Scientist: The surface this nanobody covers is mostly loops, with a few helical residues, on a Bradyrhizobium protein containing a ubiquitin-like protease domain.

The target sequence is: MNYEIGGERYTAVLGPKGPNDVHLIHHPRAADEAAPAPATSSHDRSGRALGATEWLGDEHIQRDYELLTQQLQVNHPNLAAGTRFVDPLIAFQLSWGAERDALSALQRIIYDRDDNDVAHFLFLPVNDAGATDPNGTHWSLLLIDRRPERQPVAYHYDSVQGHNDGPAERLAARLGVTFLQRAGMAPQQNGYDCGVFVVDGTRELVRRLAQGERPQDEPLHLDNLVANRQALRDRLRG

The starting nanobody is: QVQLVESGGGLVQVGGSLRLSCVVSGSTPSKYILGWYRQAPGKRREMVADIMPTGHAFYAGSVKGRFTISRDNAKKTSYLQMNNVKPEDTGVYYCRLRSRSSYWGQGTQVTVSS

The two are predicted to dock like this:
Amino acid sequence: MNYEIGGERYTAVLGPKGPNDVHLIHHPRAADEAAPAPATSSHDRSGRALGATEWLGDEHIQRDYELLTQQLQVNHPNLAAGTRFVDPLIAFQLSWGAERDALSALQRIIYDRDDNDVAHFLFLPVNDAGATDPNGTHWSLLLIDRRPERQPVAYHYDSVQGHNDGPAERLAARLGVTFLQRAGMAPQQNGYDCGVFVVDGTRELVRRLAQGERPQDEPLHLDNLVANRQALRDRLRG
Amino acid sequence: QVQLVESGGGLVQVGGSLRLSCVVSGSTPSKYILGWYRQAPGKRREMVADIMPTGHAFYAGSVKGRFTISRDNAKKTSYLQMNNVKPEDTGVYYCRLRSRSSYWGQGTQVTVSS
Repeated sequence: MNYEIGGERYTAVLGPKGPNDVHLIHHPRAADEAAPAPATSSHDRSGRALGATEWLGDEHIQRDYELLTQQLQVNHPNLAAGTRFVDPLIAFQLSWGAERDALSALQRIIYDRDDNDVAHFLFLPVNDAGATDPNGTHWSLLLIDRRPERQPVAYHYDSVQGHNDGPAERLAARLGVTFLQRAGMAPQQNGYDCGVFVVDGTRELVRRLAQGERPQDEPLHLDNLVANRQALRDRLRG
Repeated sequence: QVQLVESGGGLVQVGGSLRLSCVVSGSTPSKYILGWYRQAPGKRREMVADIMPTGHAFYAGSVKGRFTISRDNAKKTSYLQMNNVKPEDTGVYYCRLRSRSSYWGQGTQVTVSS
């Protein structure tokens, strides 16, 4: 999957460690080949502290999803075995990658090494970025309920309701999910917290799933979600 | 290189009005979020208003109903209309463009006098 970040070109590839092992391969421009690319630090997905009004990048969501995965494996191992927190770069690849690459990524998310479909719940960050504008302006959340006793359903949570309906429809279609519902989410109150709603929305939905709640006739609505940027900042520091 | 230049600051009486402008150069801002932030002495910089490319606007609770953010993509300009100003609106107002990175202007002083 090819990206352009800060004027620099990248390819996202899956590493050998599974669906969350995404690597960005930098492709230096010909005009920049003699000097260090100034954007090499811009593709660094590690450890940067989150600012008080900073829009979340892929790396912030990815890191918090890694922390949540570890926590869920310890506290609720059966739920963890059937749940996937998809890296934002993988979600972008599913939406916009060549069909063969997107299918390969999906298979690595949902099947184990014995070809058993083990993923009952997929949490996917949705970005309004496209092939011509890889930076986007808005994050939202797609939950796919793939439990074997029912047809798959996608639930779209957006703290600016309606903004990412198009990107969410595209992602659901690329995953072969024909039933897409809008779910309730508390509205954001500024232009930079959408990513915080994604990670806190994911954590609240997981809490409810861990308590045995399931979407049925109604989605699990998040109309009362309280986004907590400071808690996220604390988690990302360590 | 992206540059943001604020103008329109100055002295305004309580209850009065003022319009701030921010001209963006070195980028096409129409695809990005534009914002106005302010900083009073000894306080951290805070959001006053943000406007999405779609025109959807966000306001701090303290200014809602009194201030209006708008954008003119043809002029690459963001505006903040400040009506019914209060002493607590005093501070340095910064224009913000949010692309992959955040870009800030140098600030324009607004002083509300009784």

Numbering runs sequentially along each chain, with no antibody scheme. What kind of evidence do we have?

Colleague: Every structure and outcome here is computed, and none is confirmed by experiment. Each design makes one change to the binder and is compared with the best design so far.

Scientist: Where does Met52→Tyr, in CDR2, land relative to the starting design?

Colleague: Above it, in the predictions. Methionine rests against the target's His138, Val160 and His163. Tyrosine keeps those contacts, reaches Gly191 and hydrogen-bonds to His138 and Gln188. A ring tipped with a hydroxyl seems to suit this partly greasy, partly polar site. Tyr52 is carried forward.

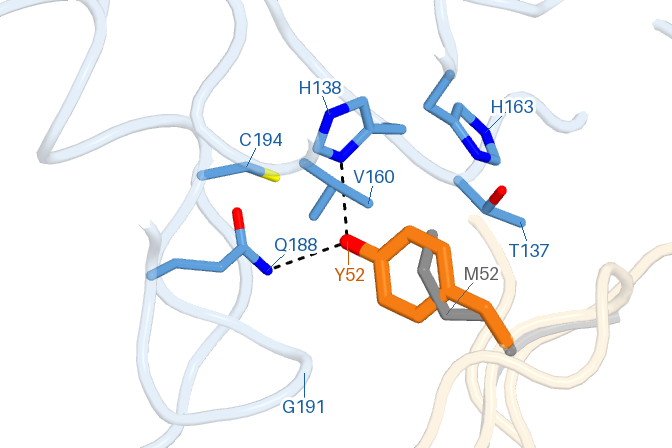
Met52→Tyr near the target's His138, Val160, His163 and Gln188, with the old side chain gray, the new one orange and target residues blue. Each close-up shows one of several predicted models, with close polar atoms joined by dashes; the discussion ignores those that don't recur across predictions.

Scientist: Is Tyr52→Arg harmful or helpful?

Colleague: Very harmful, apparently, as the prediction no longer places the binder with any confidence. That leaves no new contacts to interpret, but a flexible, charged chain is plausibly a poor substitute for a ring lying among a valine and histidines.

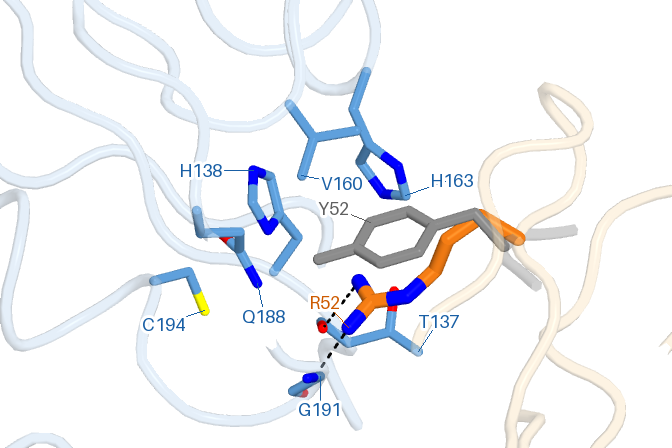
Tyr52→Arg with the target's His138, Val160, His163 and Gln188.

Scientist: Consider Arg96→Ser, in CDR3. Does it raise, lower or preserve predicted binding?

Colleague: It lowers it sharply. Arginine hydrogen-bonds to the backbone of the target's Thr53, while serine finds no lasting partner. The binder's Arg98 takes up a bond to that backbone but gives up its own to the target's Thr137. The binder's Ile33 and Tyr37 also lose touch with Thr137 and Thr53, respectively. Serine is probably too short to hold this edge in place.

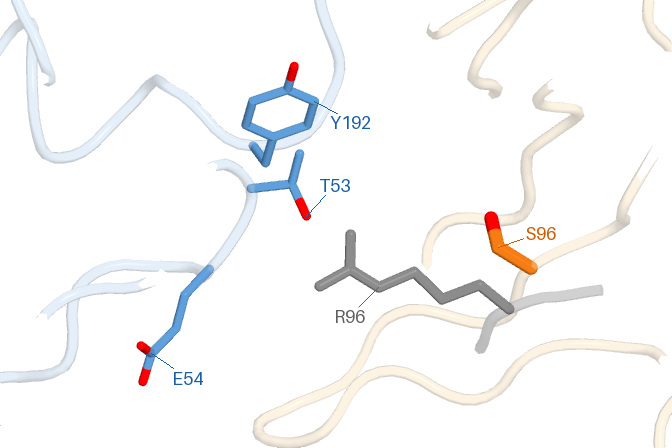
Arg96→Ser beside the target's Thr53, Glu54 and Tyr192.

Scientist: Where does Arg96→His land relative to the best design so far?

Colleague: Far below it, by prediction. The bond to the target's Thr53 backbone goes, histidine makes no stable contact, and the binder sits differently on the target. As with serine, I infer that the site needs arginine's reach as well as its ability to donate hydrogen bonds.

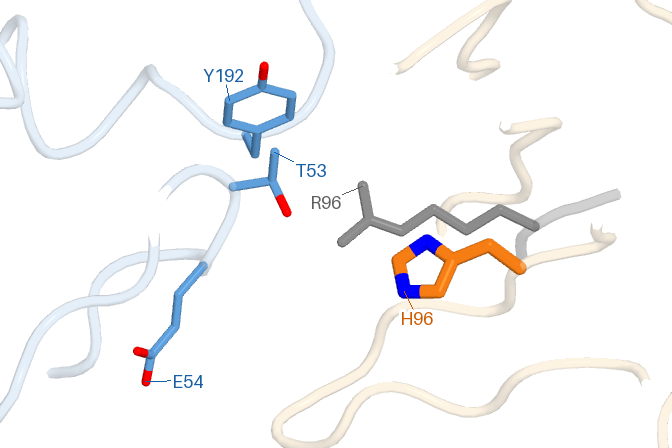
Arg96→His beside the target's Thr53, Glu54 and Tyr192.

Scientist: Does Phe58→Tyr, in CDR2, hurt or help?

Colleague: It is predicted to hurt a great deal. Phenylalanine lies against the target's Val160 and the loop from Gln188 to Gly191. Tyrosine keeps Gln188, Gln189 and Asn190 but loses Val160 and Gly191. Its hydroxyl gains no hydrogen bond, and may be unwelcome bulk in a close fit.

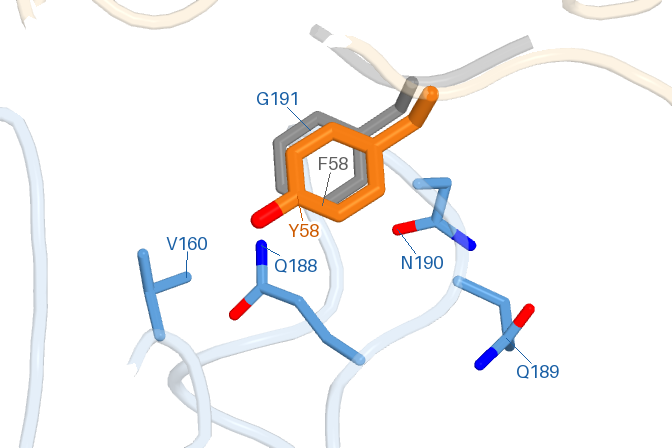
Phe58→Tyr with the target's Val160 and Gln188 to Gly191.

Scientist: Take Phe58→Trp. Is binding expected to rise, fall or hold?

Colleague: To fall steeply. Yet tryptophan keeps all of phenylalanine's partners and adds a hydrogen bond to the target's Gln188 backbone. The visible cost is that the binder's His56 leaves the target's Val160. The contacts hardly explain so large a drop, though the bigger ring may crowd its surroundings.

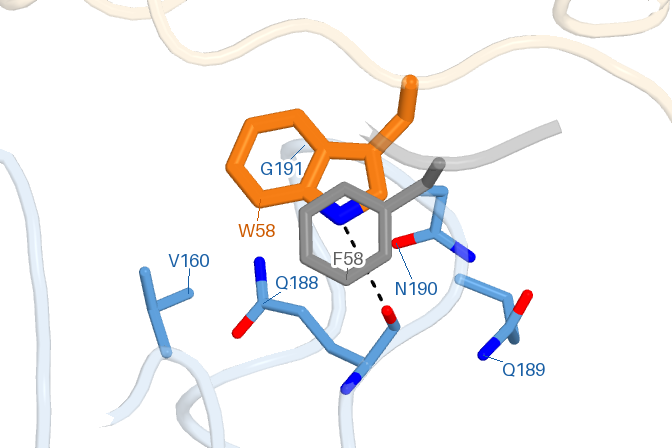
Phe58→Trp with the target's Val160 and Gln188 to Gly191.

Scientist: And where does Phe58→Met stand against the best design so far?

Colleague: On par in the predictions, so Phe58 stays. Methionine follows the target's loop from Gln188 to Gly191 but misses Val160, and the binder's Tyr52 loses the target's Gly191. So neither an aromatic ring nor the Val160 contact looks essential at this position. A nonpolar side chain no bulkier than phenylalanine would fit all these results.

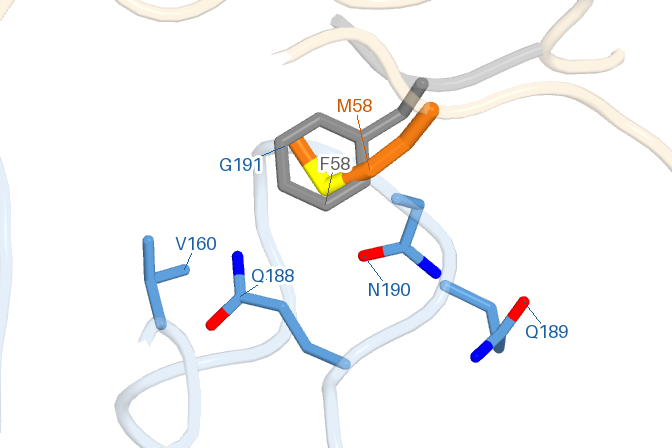
Phe58→Met with the target's Val160 and Gln188 to Gly191.

Scientist: Is Pro53→Leu, also in CDR2, harmful or helpful?

Colleague: Helpful, the predictions suggest, and it is carried forward. In this comparison, neither proline nor leucine keeps a consistent hold on the target. The gains are in CDR1, where the binder's Ser30 now hydrogen-bonds to the target's Asp133, and its Lys31 to the target's Asp128 backbone. Removing proline's backbone constraint may let the neighboring loops settle differently, which would make the benefit indirect.

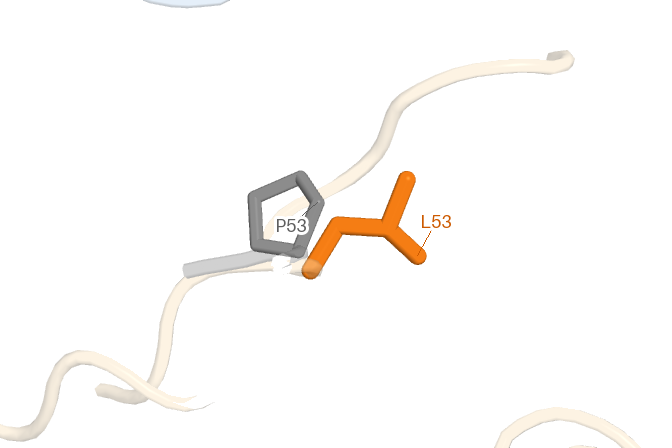
Pro53→Leu, with no target residue close enough to be drawn.

Scientist: Consider Tyr52→Asn. What happens to predicted binding?

Colleague: It drops a long way. Asparagine only grazes the target's His163, giving up tyrosine's packing and its hydrogen bonds to His138 and Gln188. The binder shifts, and its His56 comes away from the target's Val160. Polarity alone seems insufficient without the size to fill the site.

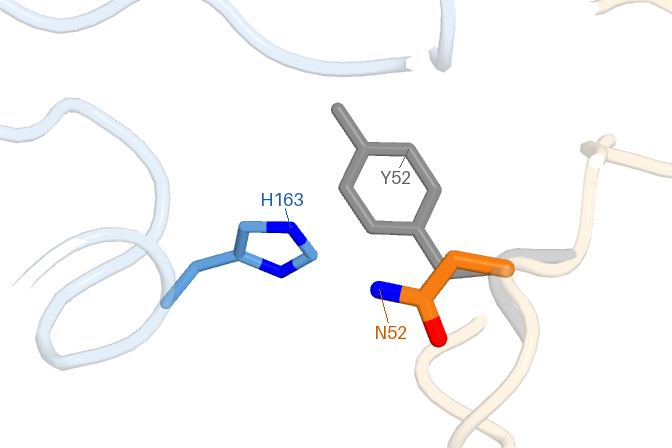
Tyr52→Asn near the target's His163, with the old binder laid onto the new pose.

Scientist: Where does Arg100→Lys, in CDR3, land?

Colleague: About level with the best design so far, as computed, so Arg100 stays. Arginine only brushes the target's Trp55 and Asn135 here. Lysine settles against Trp55, and the binder's Lys31 gains contact with the target's Asp133. Either long, positive side chain appears acceptable at this loosely held spot.

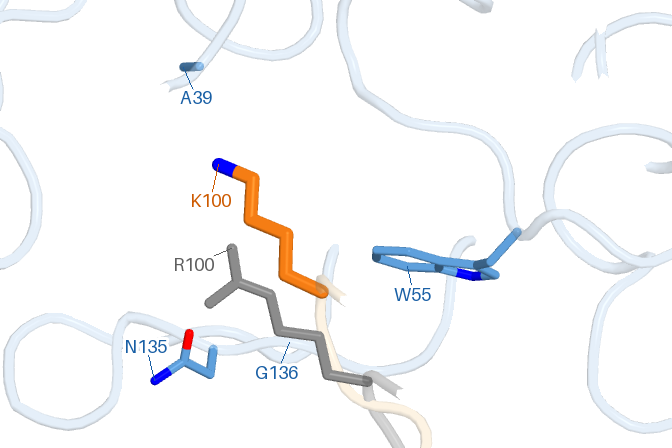
Arg100→Lys near the target's Trp55, Asn135 and Gly136.

Scientist: With Leu53 now in the binder, is Phe58→Tyr harmful or helpful?

Colleague: Strongly harmful again, according to the predictions. Tyrosine once more loses the target's Val160 and Gly191, and this time the binder's Tyr52 also loses Gly191. Seeing the penalty in both backgrounds suggests that it belongs to the site itself.

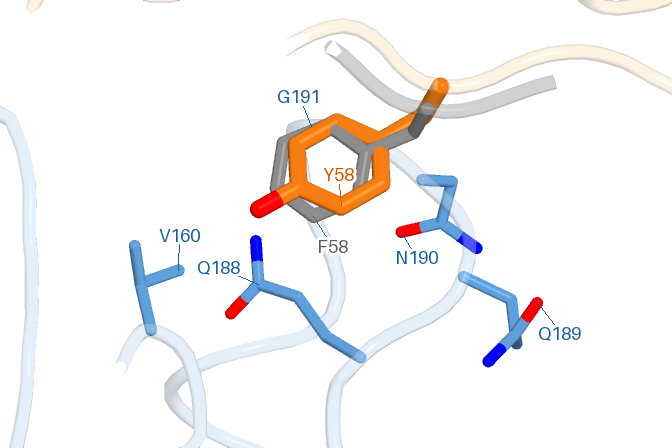
Phe58→Tyr in the Leu53 binder, with the target's Val160 and Gln188 to Gly191.

Scientist: Consider Arg98→Lys, in CDR3. Does it raise, lower or preserve binding?

Colleague: It greatly lowers predicted binding. Arginine leans on the target's Trp55 and hydrogen-bonds to the backbones of Thr137 and Gly191. Lysine keeps only Trp55. The binder's Arg96 gains a bond to the target's Thr53, but its Tyr52 loses the target's Gly191. Lysine may leave a charge in the interface without the bonds that compensate for it.

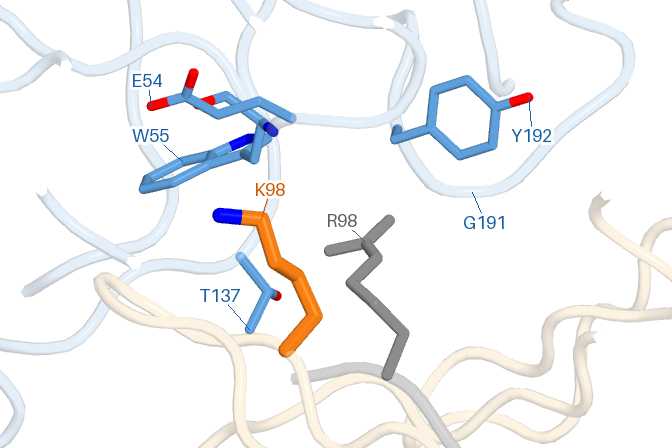
Arg98→Lys among the target's Trp55, Thr137, Gly191 and Tyr192.

Scientist: Where does Arg98→Leu land relative to the best design so far?

Colleague: Above it, by prediction, and it is carried forward. Leucine also forgoes the backbone bonds, but nestles against the target's Trp55 and Tyr192. The binder's Arg96 again gains its bond to the target's Thr53, though that happens with lysine too and cannot be the whole reason. I infer that this aromatic patch prefers a nonpolar partner and tolerates a charged one when it is well hydrogen-bonded.

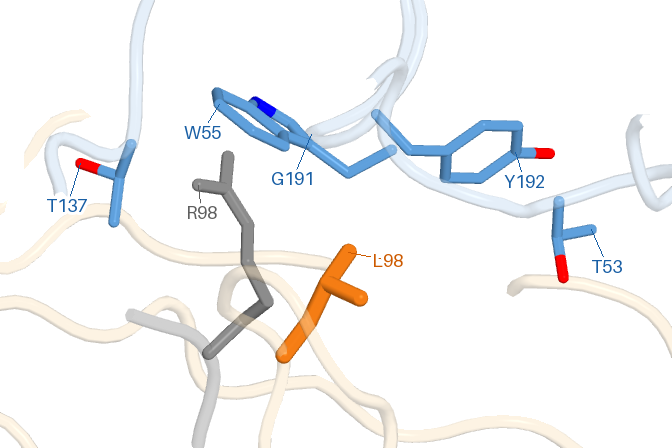
Arg98→Leu among the target's Trp55, Thr137, Gly191 and Tyr192.

Scientist: Is Leu98→Ile harmful or helpful?

Colleague: Neither, going by the predictions, so Leu98 stays. Isoleucine keeps the target's Trp55 and loses Tyr192 at no clear cost. An uncharged, greasy side chain beside Trp55 probably matters more than its exact branching.

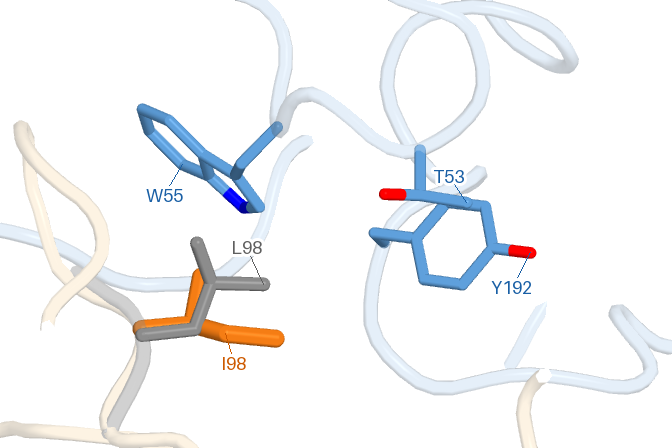
Leu98→Ile beside the target's Thr53, Trp55 and Tyr192.

Scientist: Take Arg100→Trp. Does predicted binding rise, fall or hold?

Colleague: It falls. In the Leu98 binder, Arg100 lies against the target's Gly57 and forms a salt bridge with Glu59. Tryptophan trades these for contact with Trp55 and Asn135, including a hydrogen bond to Asn135. The lost charge pairing seems to be worth more than the added packing.

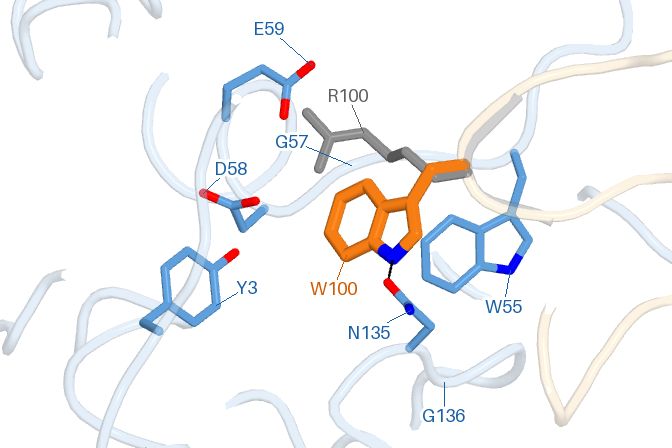
Arg100→Trp near the target's Trp55, Gly57, Glu59 and Asn135.

Scientist: Where does Lys31→Tyr, in CDR1, land?

Colleague: Below the best design so far, as modelled. Lysine hydrogen-bonds to the target's Asp128 backbone, whereas tyrosine touches Ala129 and Gly136 and bonds to the Gly130 backbone. Meanwhile, the binder's Ser30 loses its bond to the target's Asp133, and its Leu98 loses the target's Tyr192. This acidic loop may suit a flexible, positive chain better than a rigid ring.

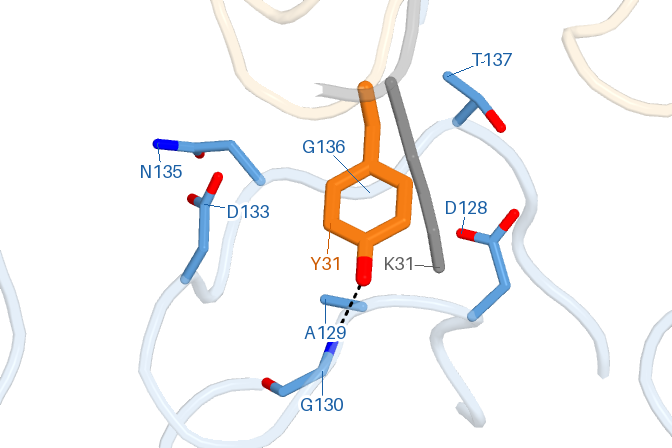
Lys31→Tyr near the target's Asp128, Ala129, Gly130, Asp133 and Gly136.

Scientist: Which design is best overall?

Colleague: The one carrying Met52→Tyr, Pro53→Leu and Arg98→Leu. It is predicted to bind far better than the start, with a confidently modelled interface.

Its sequence is: QVQLVESGGGLVQVGGSLRLSCVVSGSTPSKYILGWYRQAPGKRREMVADIYLTGHAFYAGSVKGRFTISRDNAKKTSYLQMNNVKPEDTGVYYCRLLSRSSYWGQGTQVTVSS

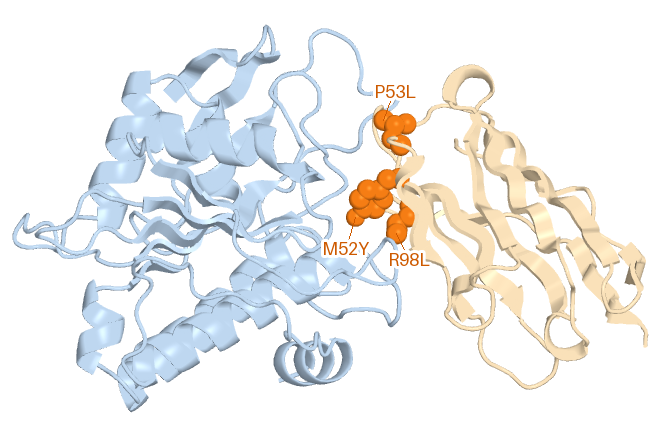
The whole final complex, with the target pale blue, the binder pale orange and the side chains that differ from the start as orange spheres.

Scientist: So what does this target want from a binder?

Colleague: In CDR2, the predictions favor tyrosine at 52, filling the site by the target's His138, Val160 and His163 while bonding to His138 and Gln188. They favor phenylalanine or methionine at 58, along the target's Gln188 to Gly191 loop, and leucine over proline at 53, apparently for indirect reasons.

In CDR3, they favor arginine at 96 to reach the target's Thr53, leucine or isoleucine at 98 against its Trp55, and a positive side chain at 100, where arginine can pair with its Glu59. In CDR1, they favor keeping Lys31, which joins Ser30 in bonding to the target's acidic loop.

They argue against arginine or asparagine at 52, tyrosine or tryptophan at 58, serine or histidine at 96 and lysine at 98, all at large predicted cost. Tyrosine at 31 and tryptophan at 100 are also disfavored, as their new contacts do not appear to make up for those they displace.